Mutational analysis of a minibinder against ribosome maturation factor RimM

Target, RimM from a Gammaproteobacteria bacterium: MTASRPPRPRPEGLAAQPRVEVSRVSWVEVGRLGRPKGLKGWVHLESWTEPPQALFEYPSWFLRSTMGERREVEVAESRQSPSGLEARLEGVTTREEAEVLVGQIIEVPRSALPEPAPGEHYRVDLIGFRVVNLEGVEFGVIERFEDMPANAVMVVRGEQERWLPVTRQHLKAIDADARCVRVDWPEDF

Starting design, an 87-residue minibinder: MNRELRERIRRALKEAKPEIEEFARENGLEFSDEDVERYADALSGISTEKLESGLRSFERADPEDPEFRLEFFVLKQTLRRALLRKR

This is the structural model for those sequences.
């Protein structure tokens, strides 16, 4: 069996989680609206929750547009099909209406997330932690995470911006009391 | 999502696909047209400026896991084509 099928092991101490956005009210990206399905306002969904259908368990969705504005929306209908997750938002009944929603990010407030397992942390809670390599070099603070199909990338803001893969090989420890993350990453990149 | 950026990235992925497929096979993996769309979606959600910064980091990574190794190869080959042509 190829390695491309099983879920990758998460770094120790990091809970399964959606993408992260930092704001005064902490918002968590949990999915994205995809292309229209059919003619009656349905859209495909890209879910970033684990399991993917947990996306439907949030009481409210907030859509963030490419302009950065958020609005609360209600899901009128939802379903799981062989082609994936699909939904129809309240007030959206035609394909044309669905098309204007393509690509908008589904967010929930951080407070809507369940508590992580003991000793685990959500990535949204690590924003602002210091990042120090195994040699003791401080790279800066965690600014954000970016999701890629195979793994997440931790973006660290310092004298220079660094993108570190969030893997067991590279993320060695999370010290919540010290607000510090230890990484196996060379100083020069 | 920037539609113009997505199309540029998708085109870059398709141009790089033969090299990516060969690299995938060397690592016991596959890379399909579905993967092209997955990467186009993921990368087009990130601003061009941020992607340029990330390219420098991807060029240095040496993951042990074959899927991570393939992913970083995809990212490098795609972003070199999609972003450096703009300059």
């Amino acid at each position: 069996m190829t390695a491309s099928r099983p879920p990758r092991p998460r770094p120790e101490g990091l809970a399964a989680q959606p993408r992260v956005e930092v704001s005064r009210v902490s918002w968590v990206e949990v999915g994205r609206l995809g292309r229209p399905k059919g003619l009656k306002g349905w859209v495909h969904l890209e879910s970033w929750t684990e399991p993917p259908q947990a996306l439907f368990e949030y009481p409210s969705w907030f859509l963030r547009s490419t302009m950065g504005e958020r609005r609360e929306v209600e899901v009128a209908e939802s379903r799981q099909s062989p082609s994936g997750l699909e939904a129809r938002l309240e007030g959206v009944t035609t394909r044309e209406e669905a098309e204007v929603l393509v690509g908008q990010i589904i967010e929930v407030p951080r407070s809507a997330l369940p508590e992580p397992a003991p000793g685990e942390h959500y990535r949204v809670d690590l924003i602002g932690f210091r990042v120090v390599n195994l040699e003791g070099v401080e790279f800066g603070v965690i600014e954000r995470f970016e999701d890629m199909p195979a793994n997440a990338v931790m973006v660290v803001r310092g004298e220079q911006e660094r993108w570190l893969p969030v893997t067991r090989q590279h993320l060695k420890a999370i010290d919540a009391d010290a607000r510090c993350v230890r990484v196996d990453w060379p100083e020069d990149f | 999502m920037n539609r113009e950026l997505r199309e540029r990235i998708r085109r870059a992925l398709k141009e790089a696909k033969p090299e990516i497929e060969e690299f995938a096979r060397e690592n016991g993996l596959e890379f399909s047209d579905e993967d092209v769309e997955r990467y186009a979606d993921a990368l087009s959600g990130i601003s061009t400026e941020k992607l340029e910064s990330g390219l420098r980091s991807f060029e240095r990574a040496d993951p042990e896991d074959p899927e991570f190794r393939l992913e970083f190869f995809v990212l490098k080959q795609t972003l070199r084509r999609a972003l450096l042509r703009k300059r």

The site on RimM combined strand residues, including Arg144, Glu146, Trp163 and Pro165, with a loop running from Met148 to Asn151. Around them lay Arg8 near the N-terminus, Glu161, Gln169 and the C-terminal residues Trp185 to Phe189. The binder faced this surface with helices 2, 3 and 4 and their connecting loops. All structures and outcomes described here were computed, and none was measured in an assay. Each mutant was built on the best design so far and compared with it.

1. A61L was predicted to weaken binding. Ala61, in the binder loop before helix 4, had only grazed target Trp185, and the mutant could not be placed reliably on RimM. Leucine may have been too bulky for the space beside that ring. The starting design was retained.

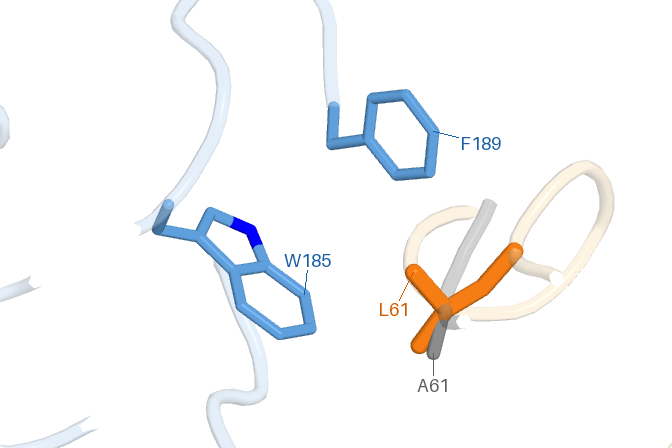
A61L near target Trp185 and Phe189, with the old side chain in gray, the new one in orange and target residues in blue. Throughout, dashed lines are the polar contacts of just the one model drawn; some don't hold up in repeat predictions, and the text doesn't count them.

2. With F72Q, predicted binding was weaker. Phe72 on binder helix 4 had rested against target Pro165, whereas the glutamine mutant had no dependable bound structure. Aromatic rings pair well with proline, and a polar amide was probably a poor substitute. Phe72 stayed.

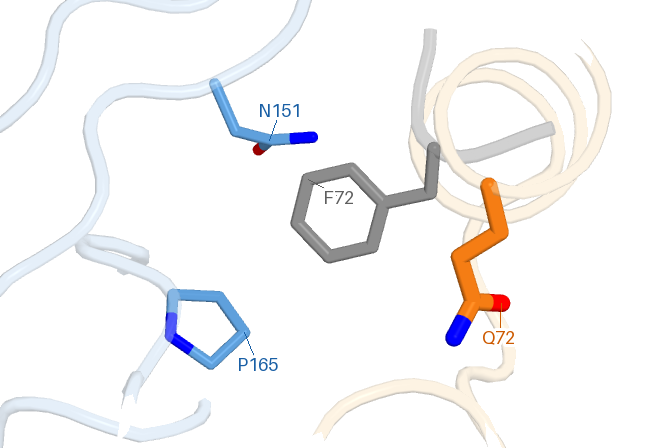
F72Q with target Asn151 and Pro165.

3. E64Q also weakened predicted binding and was discarded. Binder loop residue Glu64 had lain against target Gln169 and hydrogen-bonded to it through its own backbone. The mutant's placement was uncertain. Glutamine could in principle make both contacts, so they did not explain why removing the charge mattered.

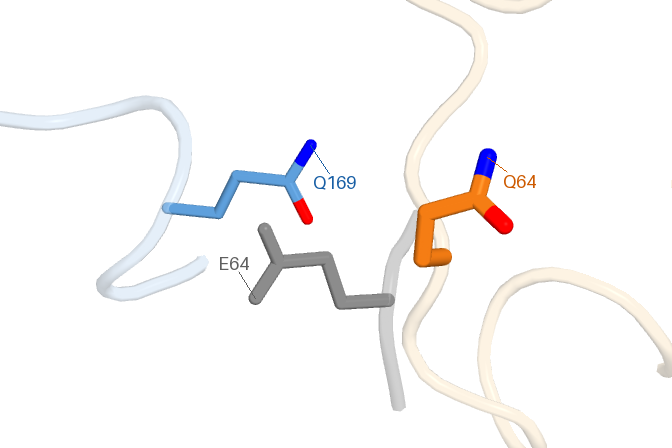
E64Q laid onto the earlier design's pose, beside target Gln169.

4. Y39W was predicted to weaken binding to RimM. Tyr39 on binder helix 2 had packed against target Pro149, and no trustworthy pose emerged with tryptophan. Since both rings can stack on proline, the cause was unclear. The starting design remained the best so far.

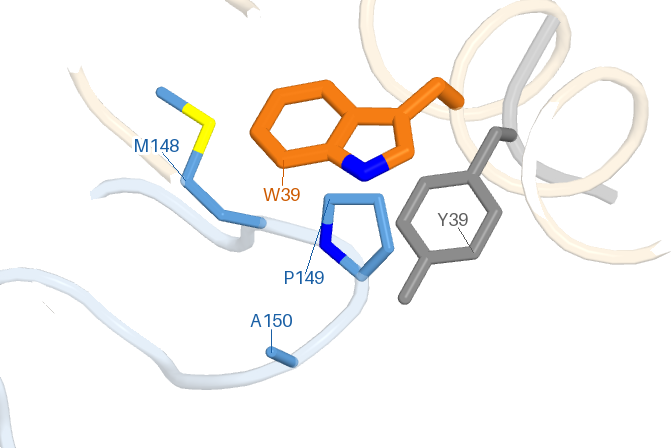
Y39W beside target Met148, Pro149 and Ala150.

5. Y39K+A42G gave weaker predicted binding and was dropped. On binder helix 2, Tyr39 had contacted target Pro149, while Ala42 had brushed Asp147 and Pro149. The mutant's binding mode was unresolved. Losing the aromatic ring or loosening the helix with glycine could have been responsible, but the effects could not be separated.

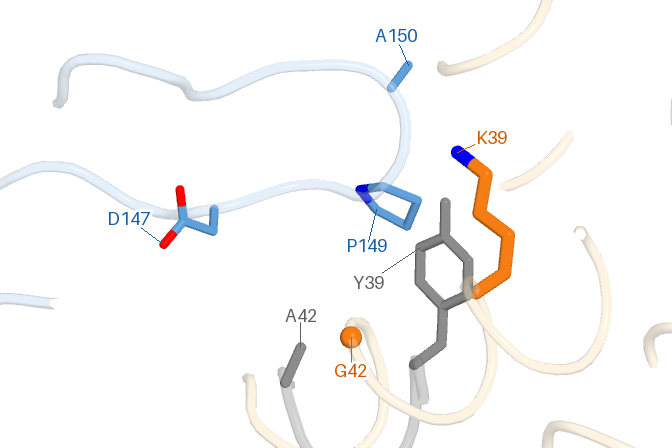
Y39K+A42G with target Asp147, Pro149 and Ala150.

6. K50D was predicted to strengthen binding. Lys50 on binder helix 3 had placed a positive charge against target Arg144, and aspartate formed a salt bridge with that arginine instead. Turning repulsion into attraction apparently outweighed both the new proximity of Asp50 to the target's acidic Glu161 and the loss of contact between binder Phe68 and target Ala150. This mutant became the best design so far.

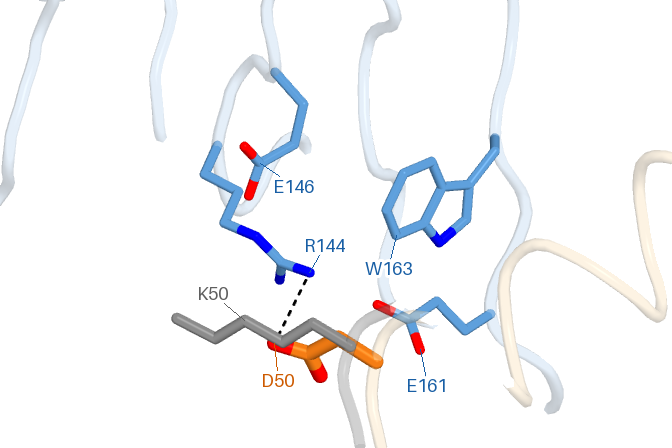
K50D among target Arg144, Glu146, Glu161 and Trp163.

7. With F58I, predicted binding was stronger, and the mutation was carried forward with K50D. Phenylalanine and isoleucine at this helix 3 position both packed against target Trp163. Nearby, binder Ser57 gained contact with target Arg162, and binder Asp50 lay close to target Glu146, a like charge. Binder Ile46, Ser53 and Arg60 lost their packing with target Trp163, Glu161 and Phe189, respectively. The smaller hydrophobic side chain may have let the helix settle differently, although these mixed changes did not clearly account for the gain.

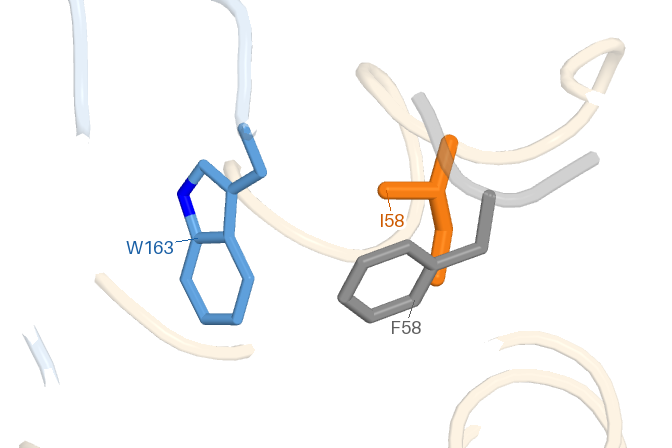
F58I next to target Trp163.

8. F68A+L75I, both on binder helix 4, strengthened predicted binding. Phe68 had contacted target Asn151 and Pro165, and alanine kept the Pro165 contact. Leu75 had only skimmed target Met148 and Trp163, whereas isoleucine packed against Met148. In the preceding binder loop, Pro63 gained contact with target Pro165, and Glu64 gained packing and a hydrogen bond with target Gln169. Binder Asp50 lost its packing against target Arg144 but kept the salt bridge. Removing the ring may have let the loop approach, and isoleucine may have fitted the methionine better, but neither mutation was tested alone. Both joined K50D and F58I in the best design so far.

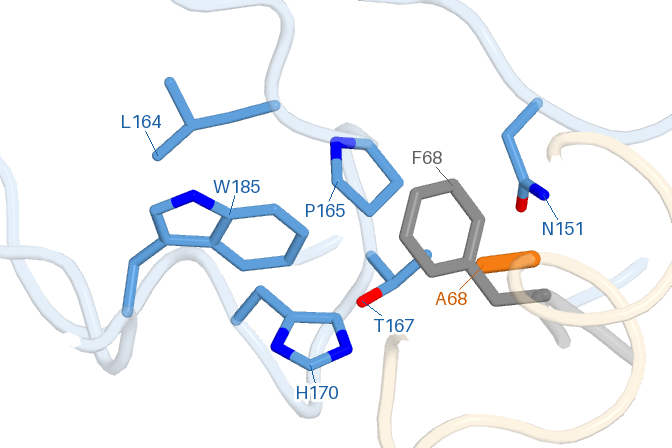
F68A with target Asn151, Leu164, Pro165, Thr167, His170 and Trp185.

9. P63G+F72N was predicted to weaken binding greatly and was rejected. Binder Pro63 had packed against target Pro165, His170 and Trp185, and binder Phe72 against target Trp163, Pro165 and Trp185. Neither replacement held a stable contact with RimM. Binder Ser57 gained contact with target Trp163, but binder Ser53 lost its hydrogen bond to target Glu161, and binder Ala61 and Glu64 lost packing with target Phe189 and Gln169, respectively. Stripping nonpolar side chains from this ring-rich patch was the likely cause. The result agreed with F72Q, although each mutation's share was unknown.

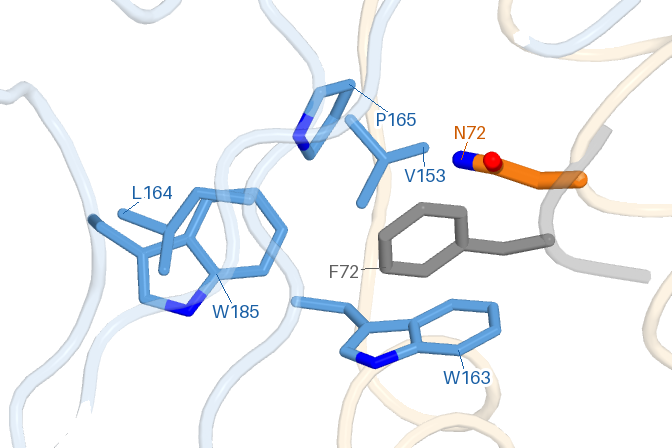
F72N with target Val153, Trp163, Leu164, Pro165 and Trp185.

10. G28S+F31L left predicted binding essentially unchanged. Both positions lay in the binder loop before helix 2, and neither engaged the target consistently before or after mutation, which probably explained the tolerance. The pair was not retained.

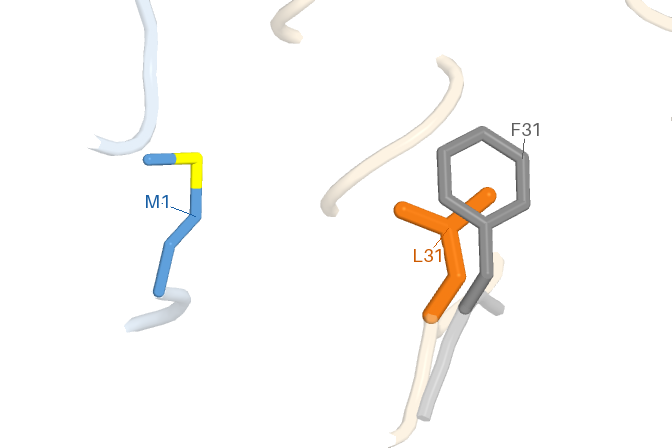
F31L with target Met1.

11. D62E made no appreciable difference to predicted binding. Aspartate and glutamate at this binder loop position both made only glancing contact with target Phe189, so the longer acid found no new partner. Asp62 was kept.

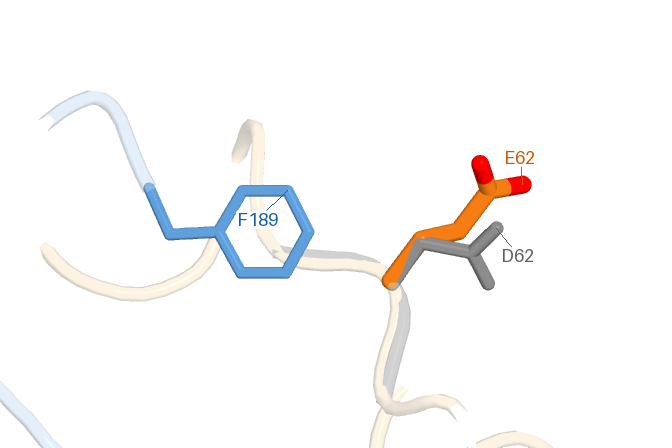
D62E near target Phe189.

12. With D62I, predicted binding was again about the same, and the mutation was not adopted. Like aspartate, isoleucine merely grazed target Phe189. Together with D62E, this suggested that the binder side chain sat too far toward the edge for charge or hydrophobicity to matter much.

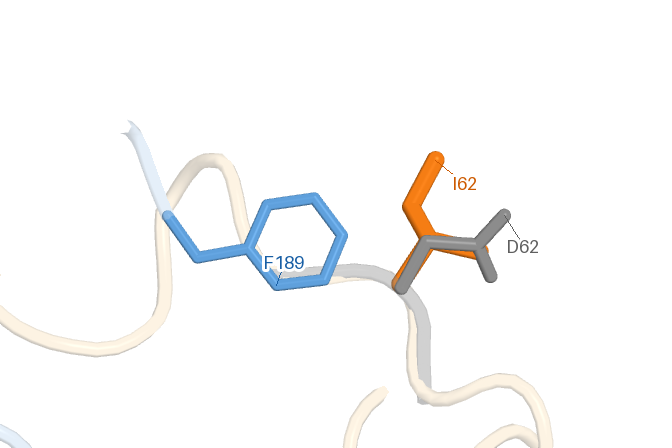
D62I near target Phe189.

13. I46V had little effect on predicted binding. Ile46, in the loop between binder helices 2 and 3, had packed against target Glu146, and valine did likewise. The extra carbon of isoleucine appeared dispensable, but removing it offered no advantage, so Ile46 stayed.

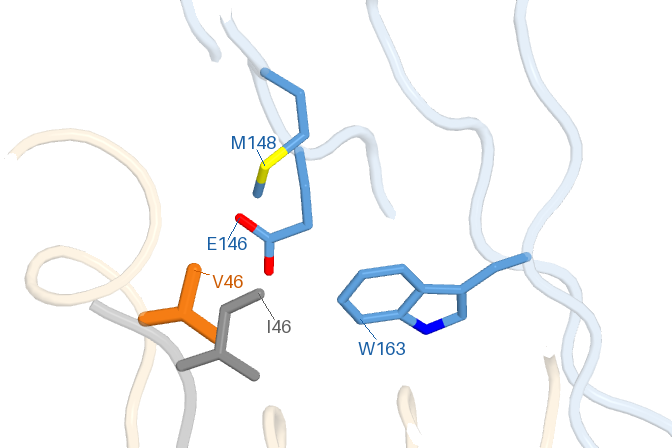
I46V with target Glu146, Met148 and Trp163.

14. L70M was neutral for predicted binding and was not carried forward. Although position 70 lay on binder helix 4 among interface residues, neither leucine nor methionine made lasting contact with RimM, so the exchange probably changed little that the target encountered.

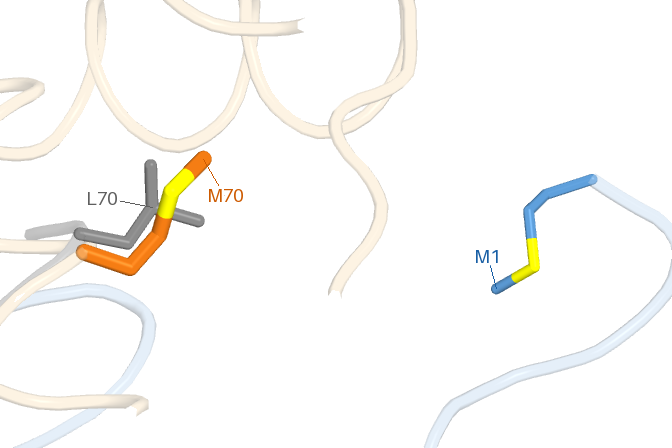
L70M with target Met1.

15. Y39W, now made on the design carrying K50D+F58I+F68A+L75I, left predicted binding about level. Tryptophan kept the tyrosine's contact with target Pro149 and also reached Met148. Binder Glu71 gained packing with target Asn151, while binder Phe72 lost it with target Trp163. The contrast with mutant 4 suggested that tolerance depended on the rest of the interface. Tryptophan helped in neither setting, and Tyr39 was retained.

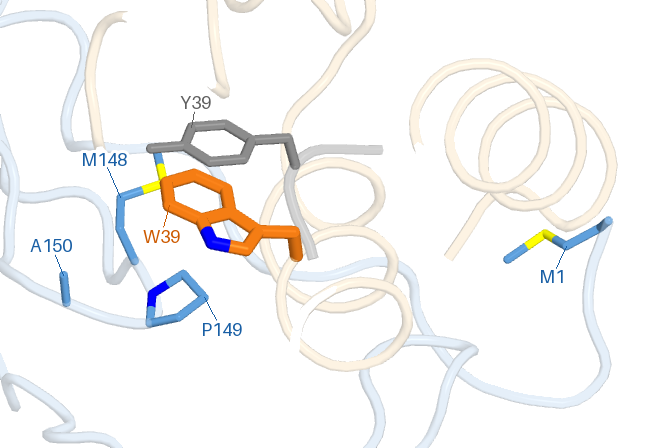
Y39W with target Met1, Met148, Pro149 and Ala150.

16. With D35E, predicted binding hardly changed. Asp35 on binder helix 2 had no regular target partner, whereas the longer glutamate formed a salt bridge with target Arg5. An ion pair with a probably mobile terminal segment may have been worth little, and the mutation was set aside.

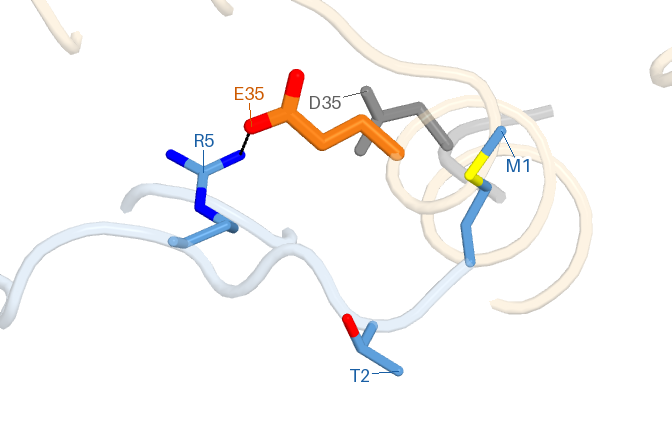
D35E near target Met1, Thr2 and Arg5.

17. R38A was predicted neither to strengthen nor to weaken binding. Arg38 on binder helix 2 had packed against target Pro149 and hydrogen-bonded to its backbone. Alanine kept only the packing, which suggested that the hydrogen bond contributed little. The best design so far kept Arg38.

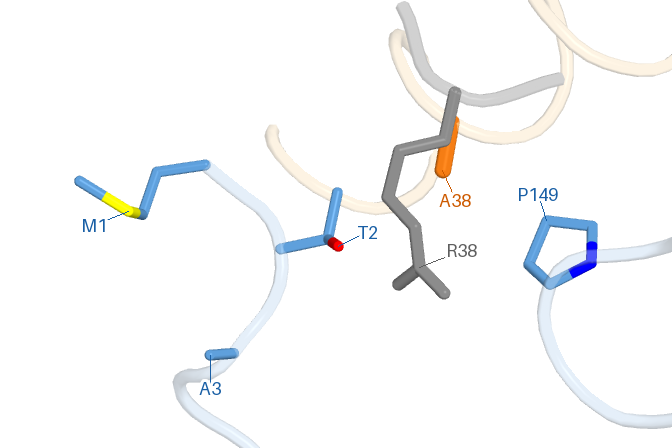
R38A with target Met1, Thr2, Ala3 and Pro149.

18. G54R weakened predicted binding and was not kept. Gly54 on binder helix 3 had lightly touched target Glu161 and Trp163. Arginine packed against Trp163 and formed a salt bridge with target Glu146, while binder Ser57 gained a hydrogen bond to the backbone of target Glu161. However, the new positive charge sat near target Arg144, binder Asp50 lost its salt bridge to that residue, and binder Ile46 lost contact with target Glu146. Disrupting these established interactions apparently cost more than the new ones supplied, even though Asp50 no longer lay near Glu146.

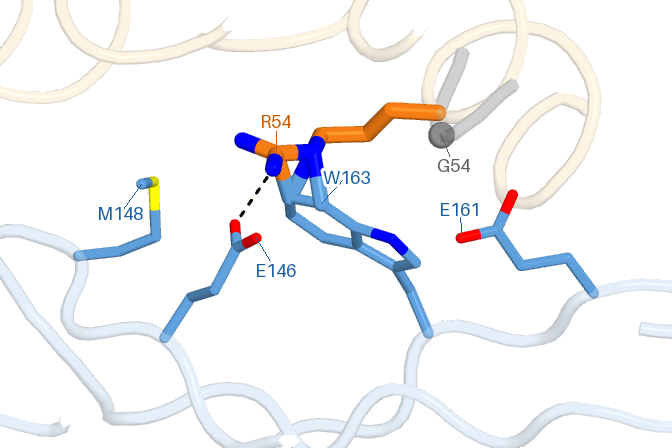
G54R among target Glu146, Met148, Glu161 and Trp163.

The best design overall was mutant 8, which carried K50D+F58I+F68A+L75I. Its interface was modelled with confidence, and its predicted binding was far stronger than that of the starting design.

Final design: MNRELRERIRRALKEAKPEIEEFARENGLEFSDEDVERYADALSGISTEDLESGLRSIERADPEDPEARLEFFVIKQTLRRALLRKR

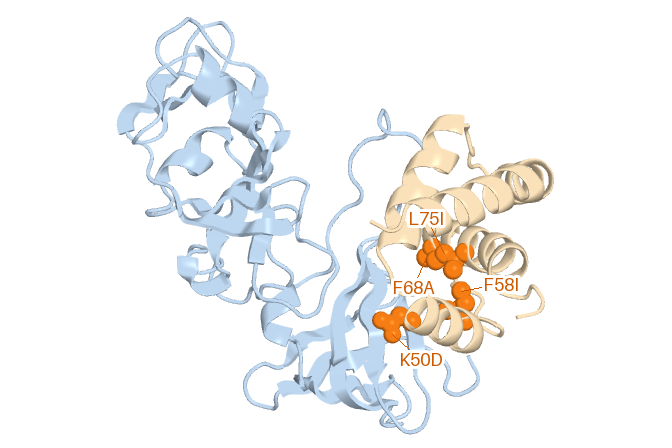
The final complex, with the target in pale blue, the binder in pale orange and side chains that differ from the start as orange spheres.

Taken together, the predictions favored close nonpolar packing on the target patch formed by Trp163, Pro165 and Trp185. On the binder, this meant an aromatic ring at position 72, proline at 63, isoleucine rather than phenylalanine at 58, and a small residue at 61. Alanine at 68 and isoleucine at 75, facing target Pro165 and Met148, were favored as a pair. Target Arg144 was best met by an acidic residue at binder position 50, and glutamate was preferred to glutamine at 64, beside target Gln169. The final design also held the target's Met148 to Asn151 loop with Tyr39, Leu43 and Glu71, and target Arg8 with Asp65 and Glu67, although of these binder residues only Tyr39 was varied.

The tested changes at binder positions 28, 31, 35, 38, 46, 62 and 70 offered no predicted gain, even when one added a salt bridge. The predictions argued against positive charge near target Arg144 from binder position 50 or 54, leucine at 61, lysine at 39 combined with glycine at 42, and polar amides in place of Phe72.